Researcher: The target is a DAGKc domain-containing protein from Alphaproteobacteria.

Target sequence: MIAPSVLDEILVFVNAQGGSADVVPKLREQWASIHFTHCFEDELCLEKPVREGDTANVYVVDGSEHCMKITSDPDFATGVLIAELSE

Starting nanobody, numbered sequentially: QVQLQESGGGLVQAGGSLRLSCAASGSSLSRISRGWYRQAPGKEREFVAGISRRGITRYADSVKGRFTISRDNAKNTVYLQMNSLKPEDTAVYYCAVNPFIIDSDGNFIELDDPYWGQGTQVTVSS

Here is the predicted structure of the unmutated complex.
């Protein structure tokens, strides 16, 4: 579970730092209990982000089982995917 | 609206080969992840092989070294070359559009609602 207020903080952080893969290590330092990863937004064709940002969108993932899976429900989320927007 | 046309299934002797094809038609899906899954009677559908938008491939351990996924973007078609077939490969094989993405570390992240084909039966006799 990732609280909505934490997702808001993550979005603010990503907007300030930029949505490139370089943001992932910075995010891990701030929220060590959350699994962060990165992709480009164009990998995600039909999925809806939980937050939309200036340079990236934010998705949540469930990694509680053997594989990571995108979820639409933050209550099942263990991780966050930062999806970088193209210019 | 995505339409998928699977072909290439059939009956084959153990040790034989088959090549599955899955042509996709519809708008704007020419560079999206593609996958092959299979479902044997009484079992859950399982991942077989996948190819990402960028061409990165991944295989289930049970088929590694025997199966090869490839794609022809000009034809919107993905292929599964199946060699050294075993009776345990008997299943309905489904192609999928948008079943996963690859993150920047190379990990697969599953997506919720891929588009599925109707399936093609592969039967491997001993």

Every structure and binding effect discussed here is predicted by computation, not measured.

What does R53S/F108E do to the binder?

Modeller: Predicted affinity decreases. R53 in CDR2 lies against the target's acidic D42 and E43, while F108 in CDR3 only grazes target M68. The mutant cannot be placed reliably, so its contacts are unknown. Removing an arginine beside two acids may be costly, but either mutation could be responsible.

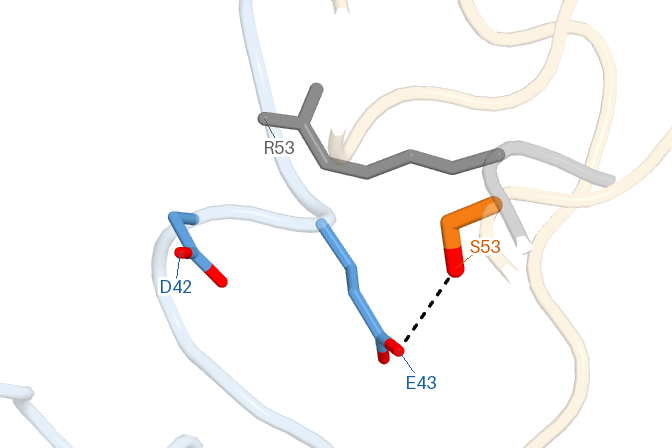
R53S near target D42 and E43, with the old side chain gray, the new one orange and target residues blue. Here and below, any dashes link polar atoms that lie close in one sampled model; a bond that most other predictions lack is treated as absent in the text.

Researcher: What about I101L/D103F, both in CDR3?

Modeller: The predicted effect is strongly negative. I101 rests against target C39, E43 and L44, and D103 hydrogen-bonds to T37 on a target strand. No dependable binding mode emerges. Phenylalanine's side chain cannot make that bond, which makes it the likelier culprit, though the pair is not separated.

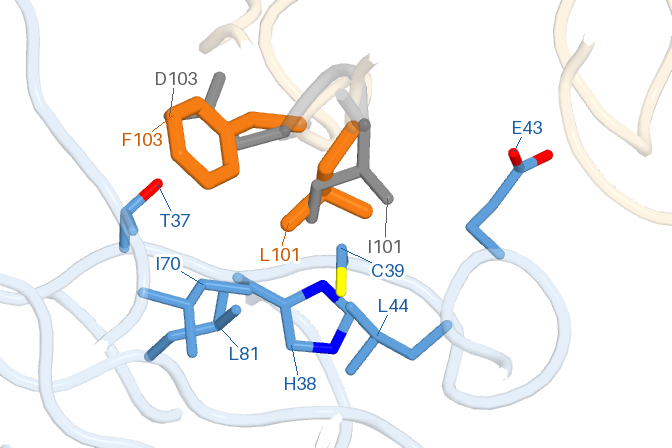
I101L/D103F with target T37, C39, E43 and L44.

Researcher: How does R54E/N98G compare?

Modeller: It is inferior by the score. R54 in CDR2 forms salt bridges with D42 and E43 on a target helix, whereas glutamate puts a negative charge beside E43. In CDR3, glycine loses N98's hydrogen bond to target E47. Binder R31 picks up a salt bridge to D42, apparently too little to compensate. Both mutations plausibly contribute.

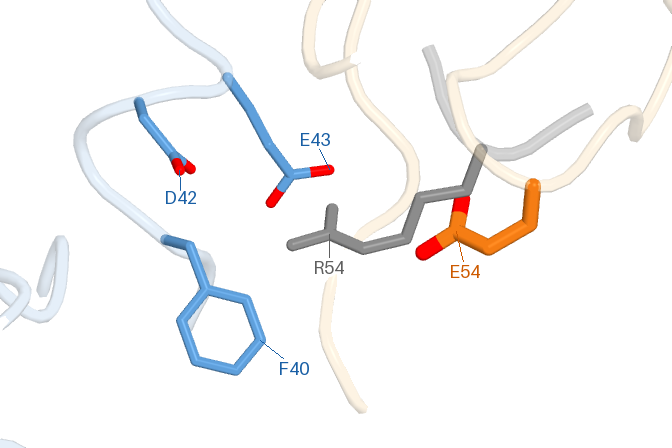
R54E with target F40, D42 and E43.

Researcher: And I109Q/E110Y in CDR3?

Modeller: Predicted affinity decreases sharply, and the binder's position becomes uncertain. I109 sits against target M68, K69 and L81. E110 touches target C67 and K69, and its backbone hydrogen-bonds to those of M68 and I70. A polar glutamine could spoil the hydrophobic contact, or tyrosine could disturb the backbone pairing.

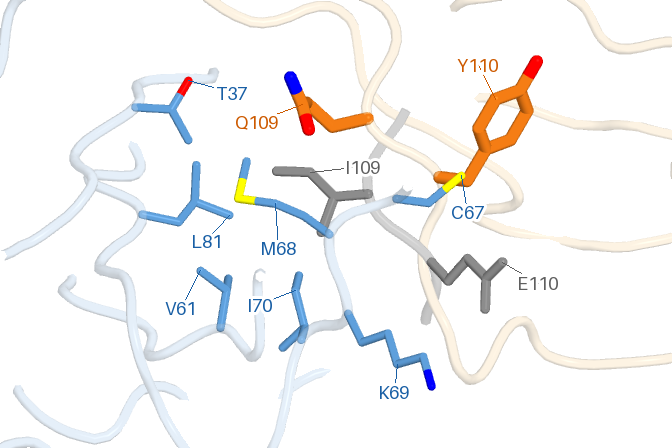
I109Q/E110Y with target C67, M68, K69, I70 and L81.

Researcher: What happens with D112S, further along that loop?

Modeller: The predicted effect is neutral. D112's salt bridge to target K69 gives way to hydrogen bonds with target E47. Elsewhere, binder R54 loses its bridge to D42, and binder N98 its bond to E47. The gains and losses seem to cancel, and the starting sequence remains the best design so far.

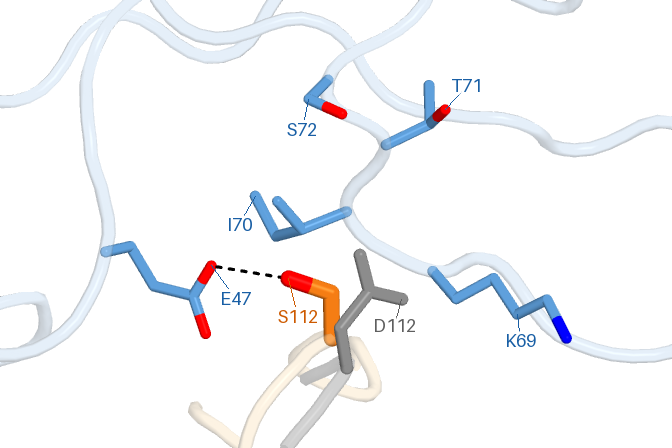
D112S with target E47 and K69.

Researcher: What if two CDR3 residues become alanine, in F108A/I109A?

Modeller: That design is far inferior by the score, with no trustworthy arrangement on the target. F108 only skims target M68, while I109 makes fuller contact with M68, K69 and L81. I suspect the loss of isoleucine's hydrophobic bulk matters more, but this design cannot show that alone.

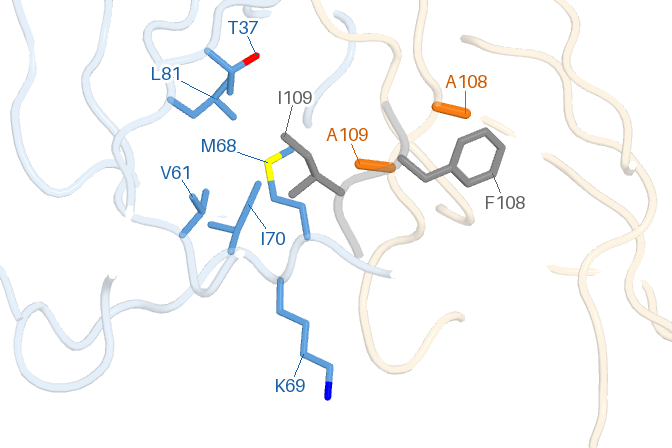
F108A/I109A with target M68, K69 and L81.

Researcher: How does L111F fare?

Modeller: Predicted affinity decreases. L111 in CDR3 lies against E47 and I70, both in target loops. Phenylalanine is also hydrophobic, but its broad, rigid ring may fit this space poorly. That is an inference, since the modelled complex is too uncertain to inspect.

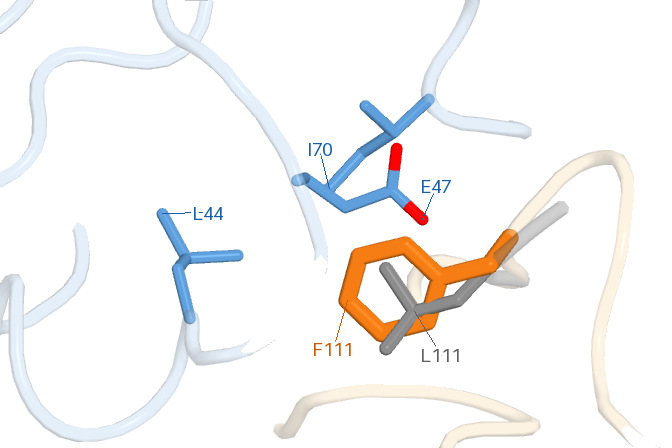
L111F with target L44, E47 and I70.

Researcher: What does D112E do?

Modeller: Predicted affinity increases. Glutamate gives up aspartate's salt bridge with target K69, lies against target I70 and T71, and hydrogen-bonds to both the side chain and backbone of S72. Binder R53 also gains contact with target C45. The charge is unchanged, so the extra methylene probably helps by bringing S72 within reach. This becomes the best design so far.

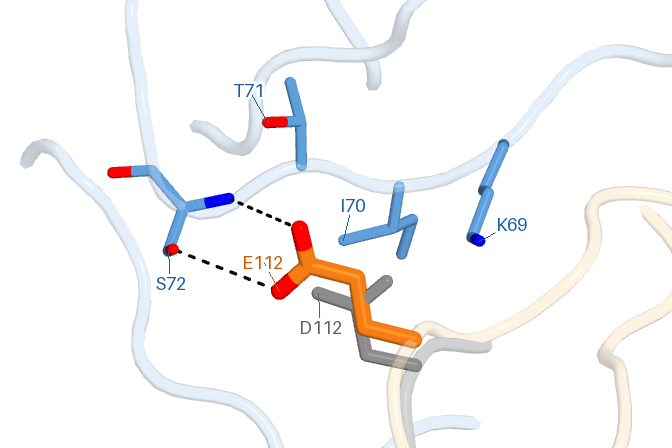
D112E with target K69, I70, T71 and S72.

Researcher: Starting from that design, what about E112D/P114K?

Modeller: The predicted effect is negative. Aspartate recovers the salt bridge to target K69 but loses the bonds to S72, reversing the previous gain. Neither proline nor lysine at CDR3 position 114 touches the target consistently, though binder D113 now sits near the like-charged target E47. The reversal could explain the result, leaving lysine's own effect unclear. E112 stays.

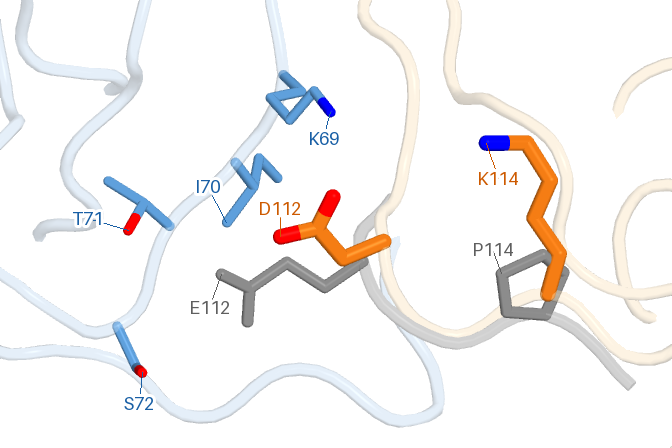
E112D/P114K with target K69, I70, T71 and S72.

Researcher: And R54F/N98R?

Modeller: Predicted affinity decreases greatly, and no convincing complex is found. Phenylalanine cannot replace R54's salt bridges to target D42 and E43. N98 touches target L46 and hydrogen-bonds to E47. Arginine might suit that acid in charge yet be too long for the space, but the two effects cannot be told apart.

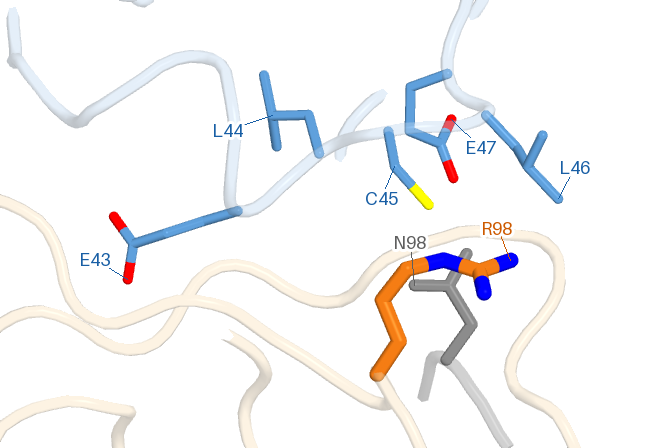
N98R with target L46, E47 and neighbouring residues.

Researcher: How does position 112 respond to E112Y?

Modeller: The result is inferior by the score. Tyrosine leans on target K69, and glutamate's contacts with I70, T71 and S72 disappear. Size alone seems insufficient here: a flexible side chain ending in a carboxylate probably suits the hydrogen-bond donors of S72 better.

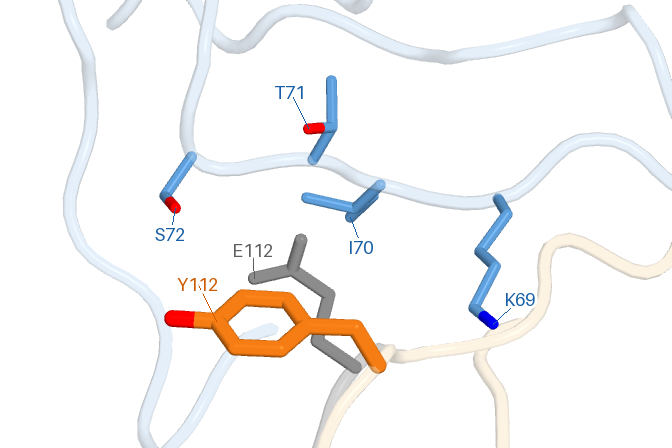
E112Y with target K69, I70, T71 and S72.

Researcher: What comes of I101L/L111M in CDR3?

Modeller: The predicted effect is strongly positive. L101 touches the same target residues as isoleucine: C39, E43 and L44. M111 keeps leucine's contacts with target E47 and I70 and adds L44. Slender, flexible methionine may settle where phenylalanine could not, but the credit belongs to the pair. Leucine's acceptance here also points to D103F as the earlier problem. The best design so far now carries I101L/D112E/L111M.

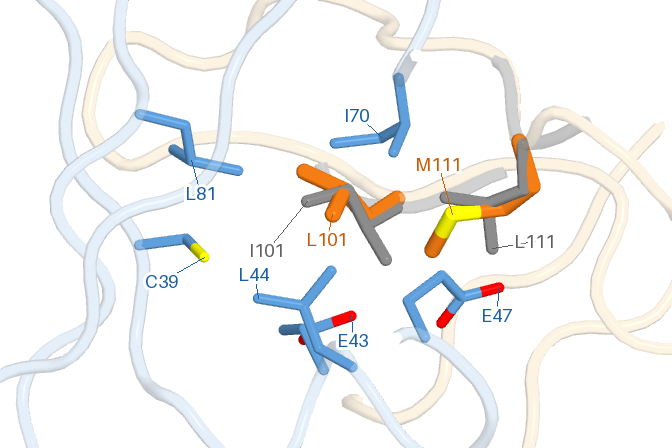
I101L/L111M with target C39, E43, L44, E47 and I70.

Researcher: What does I109Y do in that background?

Modeller: Predicted affinity decreases steeply. I109 here lies against target M68, K69 and I70. Tyrosine keeps M68 and I70, reaches target T37 and V61, and hydrogen-bonds to H35. Binder E112 gains bonds too, while binder M111 loses target L44. The ring may shift the loop unfavorably, but the contacts do not readily explain so large a drop.

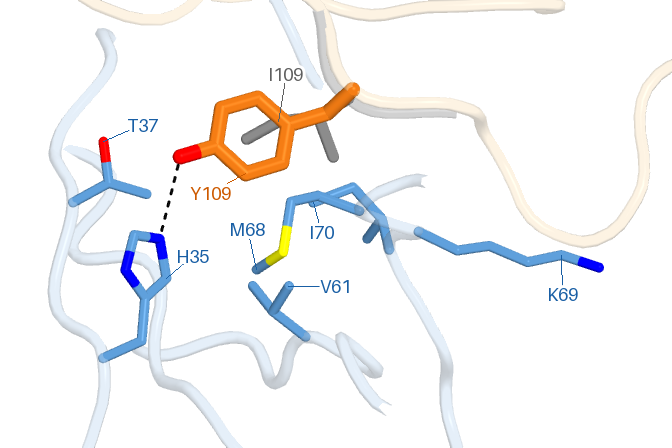
I109Y with target H35, T37, V61, M68 and I70.

Researcher: And R54H in CDR2?

Modeller: Its predicted effect is negative. Arginine lies against target F40 and forms salt bridges with D42 and E43, whereas histidine only brushes the two acids. Binder M111 also loses target I70, which binder L101 now touches. Histidine is shorter and mostly uncharged at neutral pH, so this position probably needs reach and positive charge.

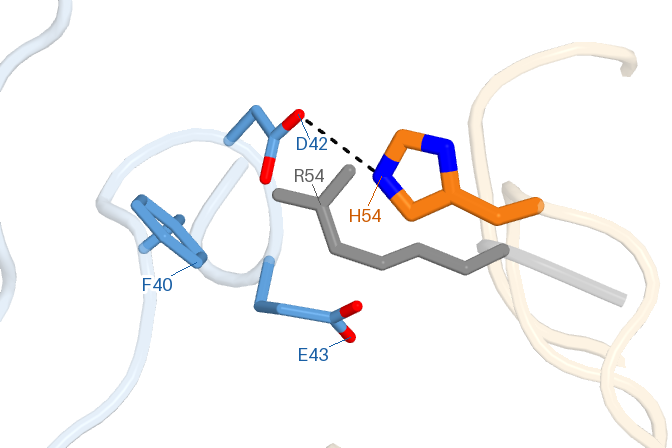
R54H with target F40, D42 and E43.

Researcher: What about I109S?

Modeller: It is far inferior by the score, and its placement is unreliable. Small, polar serine offers little to replace isoleucine's contact with target M68, K69 and I70. Taken with tyrosine, and with the paired glutamine and alanine mutations, this suggests the site prefers a medium-sized aliphatic side chain.

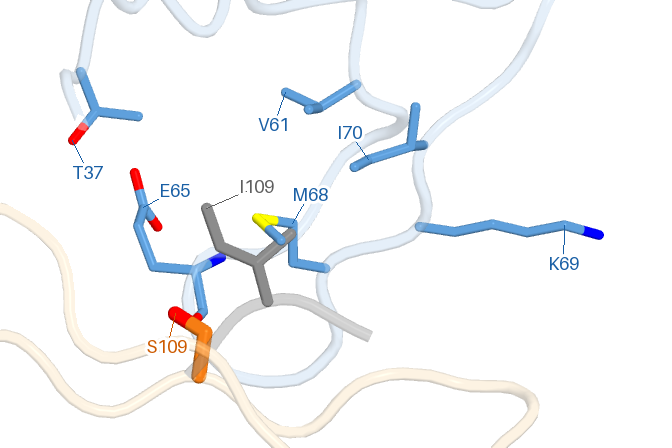
I109S with target M68, K69, I70 and nearby residues.

Researcher: How does its neighbour behave in F108L?

Modeller: Predicted affinity is essentially unchanged. Leucine, like phenylalanine, makes only glancing contact with target M68, and binder E112 gains a contact with target K69. The aromatic ring appears dispensable, but there is no clear benefit, so F108 is retained.

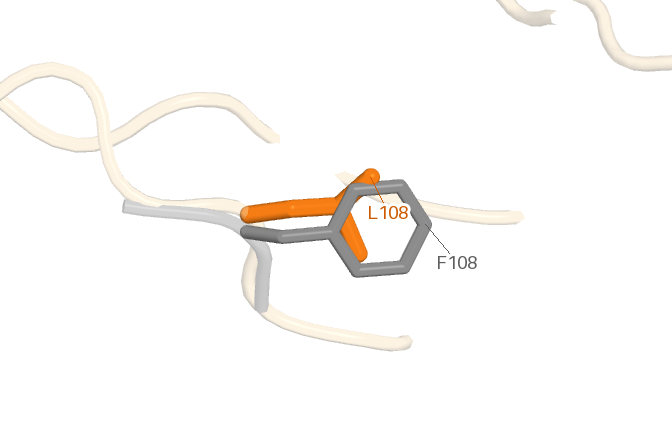
F108L, with no target residue close enough to be drawn.

Researcher: What does I32K do in CDR1?

Modeller: It has a large negative predicted effect. I32 rests against C45 and L46 in a target loop, and lysine keeps only C45. Other binder residues lose contacts too: R54 with target F40, N98 with L46 and M111 with I70. A charge probably suits this hydrophobic patch poorly and unsettles the surrounding fit.

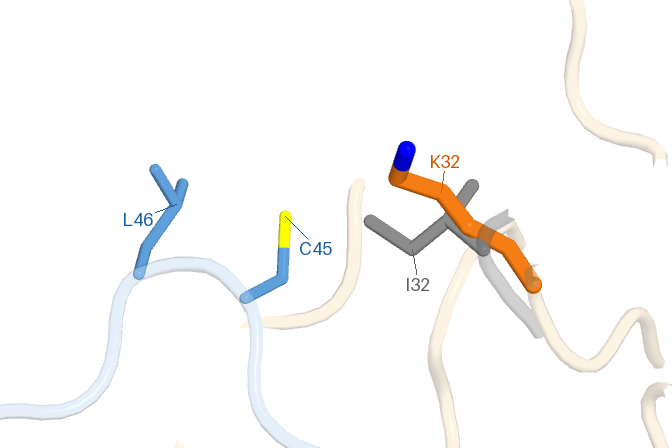
I32K with target C45 and L46.

Researcher: And R54H/D113N?

Modeller: This design is inferior by the score. H54 makes no lasting contact, forfeiting arginine's interactions with target F40, D42 and E43. In CDR3, D113 has no stable partner, while N113 gains a backbone hydrogen bond to target E47. R54H is already unfavorable alone, and D113N does not make up for it.

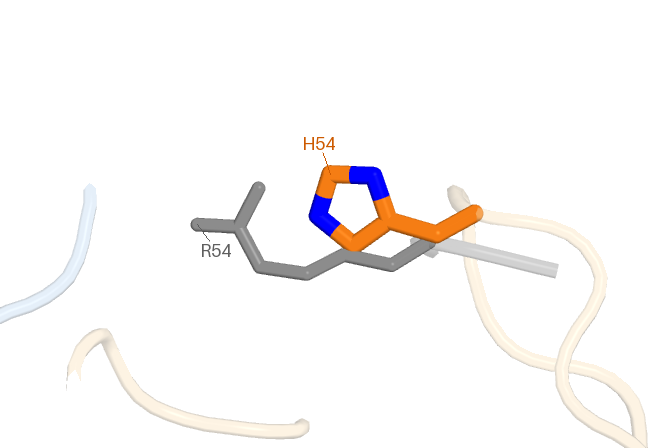
R54H with the old binder laid onto the new pose and no target residue close enough to be drawn.

Researcher: Which design is best overall?

Modeller: The one carrying I101L/L111M/D112E. It is far superior to the start by the score, although its predicted interface is only moderately confident.

Final sequence: QVQLQESGGGLVQAGGSLRLSCAASGSSLSRISRGWYRQAPGKEREFVAGISRRGITRYADSVKGRFTISRDNAKNTVYLQMNSLKPEDTAVYYCAVNPFLIDSDGNFIEMEDPYWGQGTQVTVSS

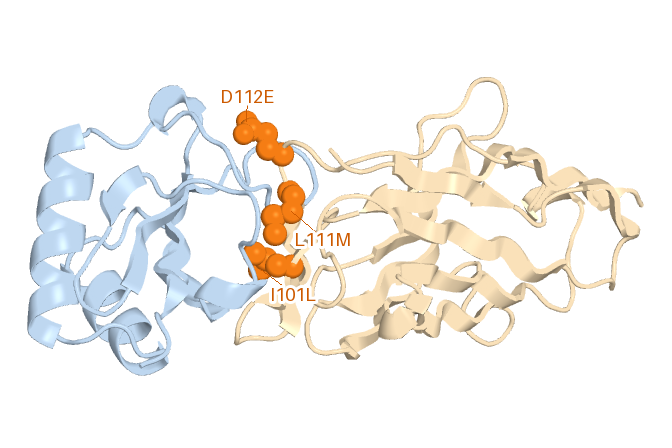
The whole final complex, with the target pale blue, the binder pale orange and the side chains that differ from the start as orange spheres.

Researcher: What does this target want from a binder?

Modeller: The predictions favor aliphatic side chains against its hydrophobic residues: binder I32 on target C45 and L46, I109 on M68 and I70, and the pair L101 and M111 around L44. They favor arginine at binder position 54, facing target D42 and E43, and glutamate at 112, reaching S72. Position 108 accepts leucine as well as phenylalanine.

The modelled interface also uses binder R53 against target D42, N98 against E47, D103 against T37, S104 against H38, Y115 against L46, and E110's backbone against M68 and I70. None of these is mutated alone, so their individual importance is less certain.

The predictions argue against aromatic rings at binder positions 109, 111 and 112, serine at 109, lysine at 32, and giving up the positive charge at 54.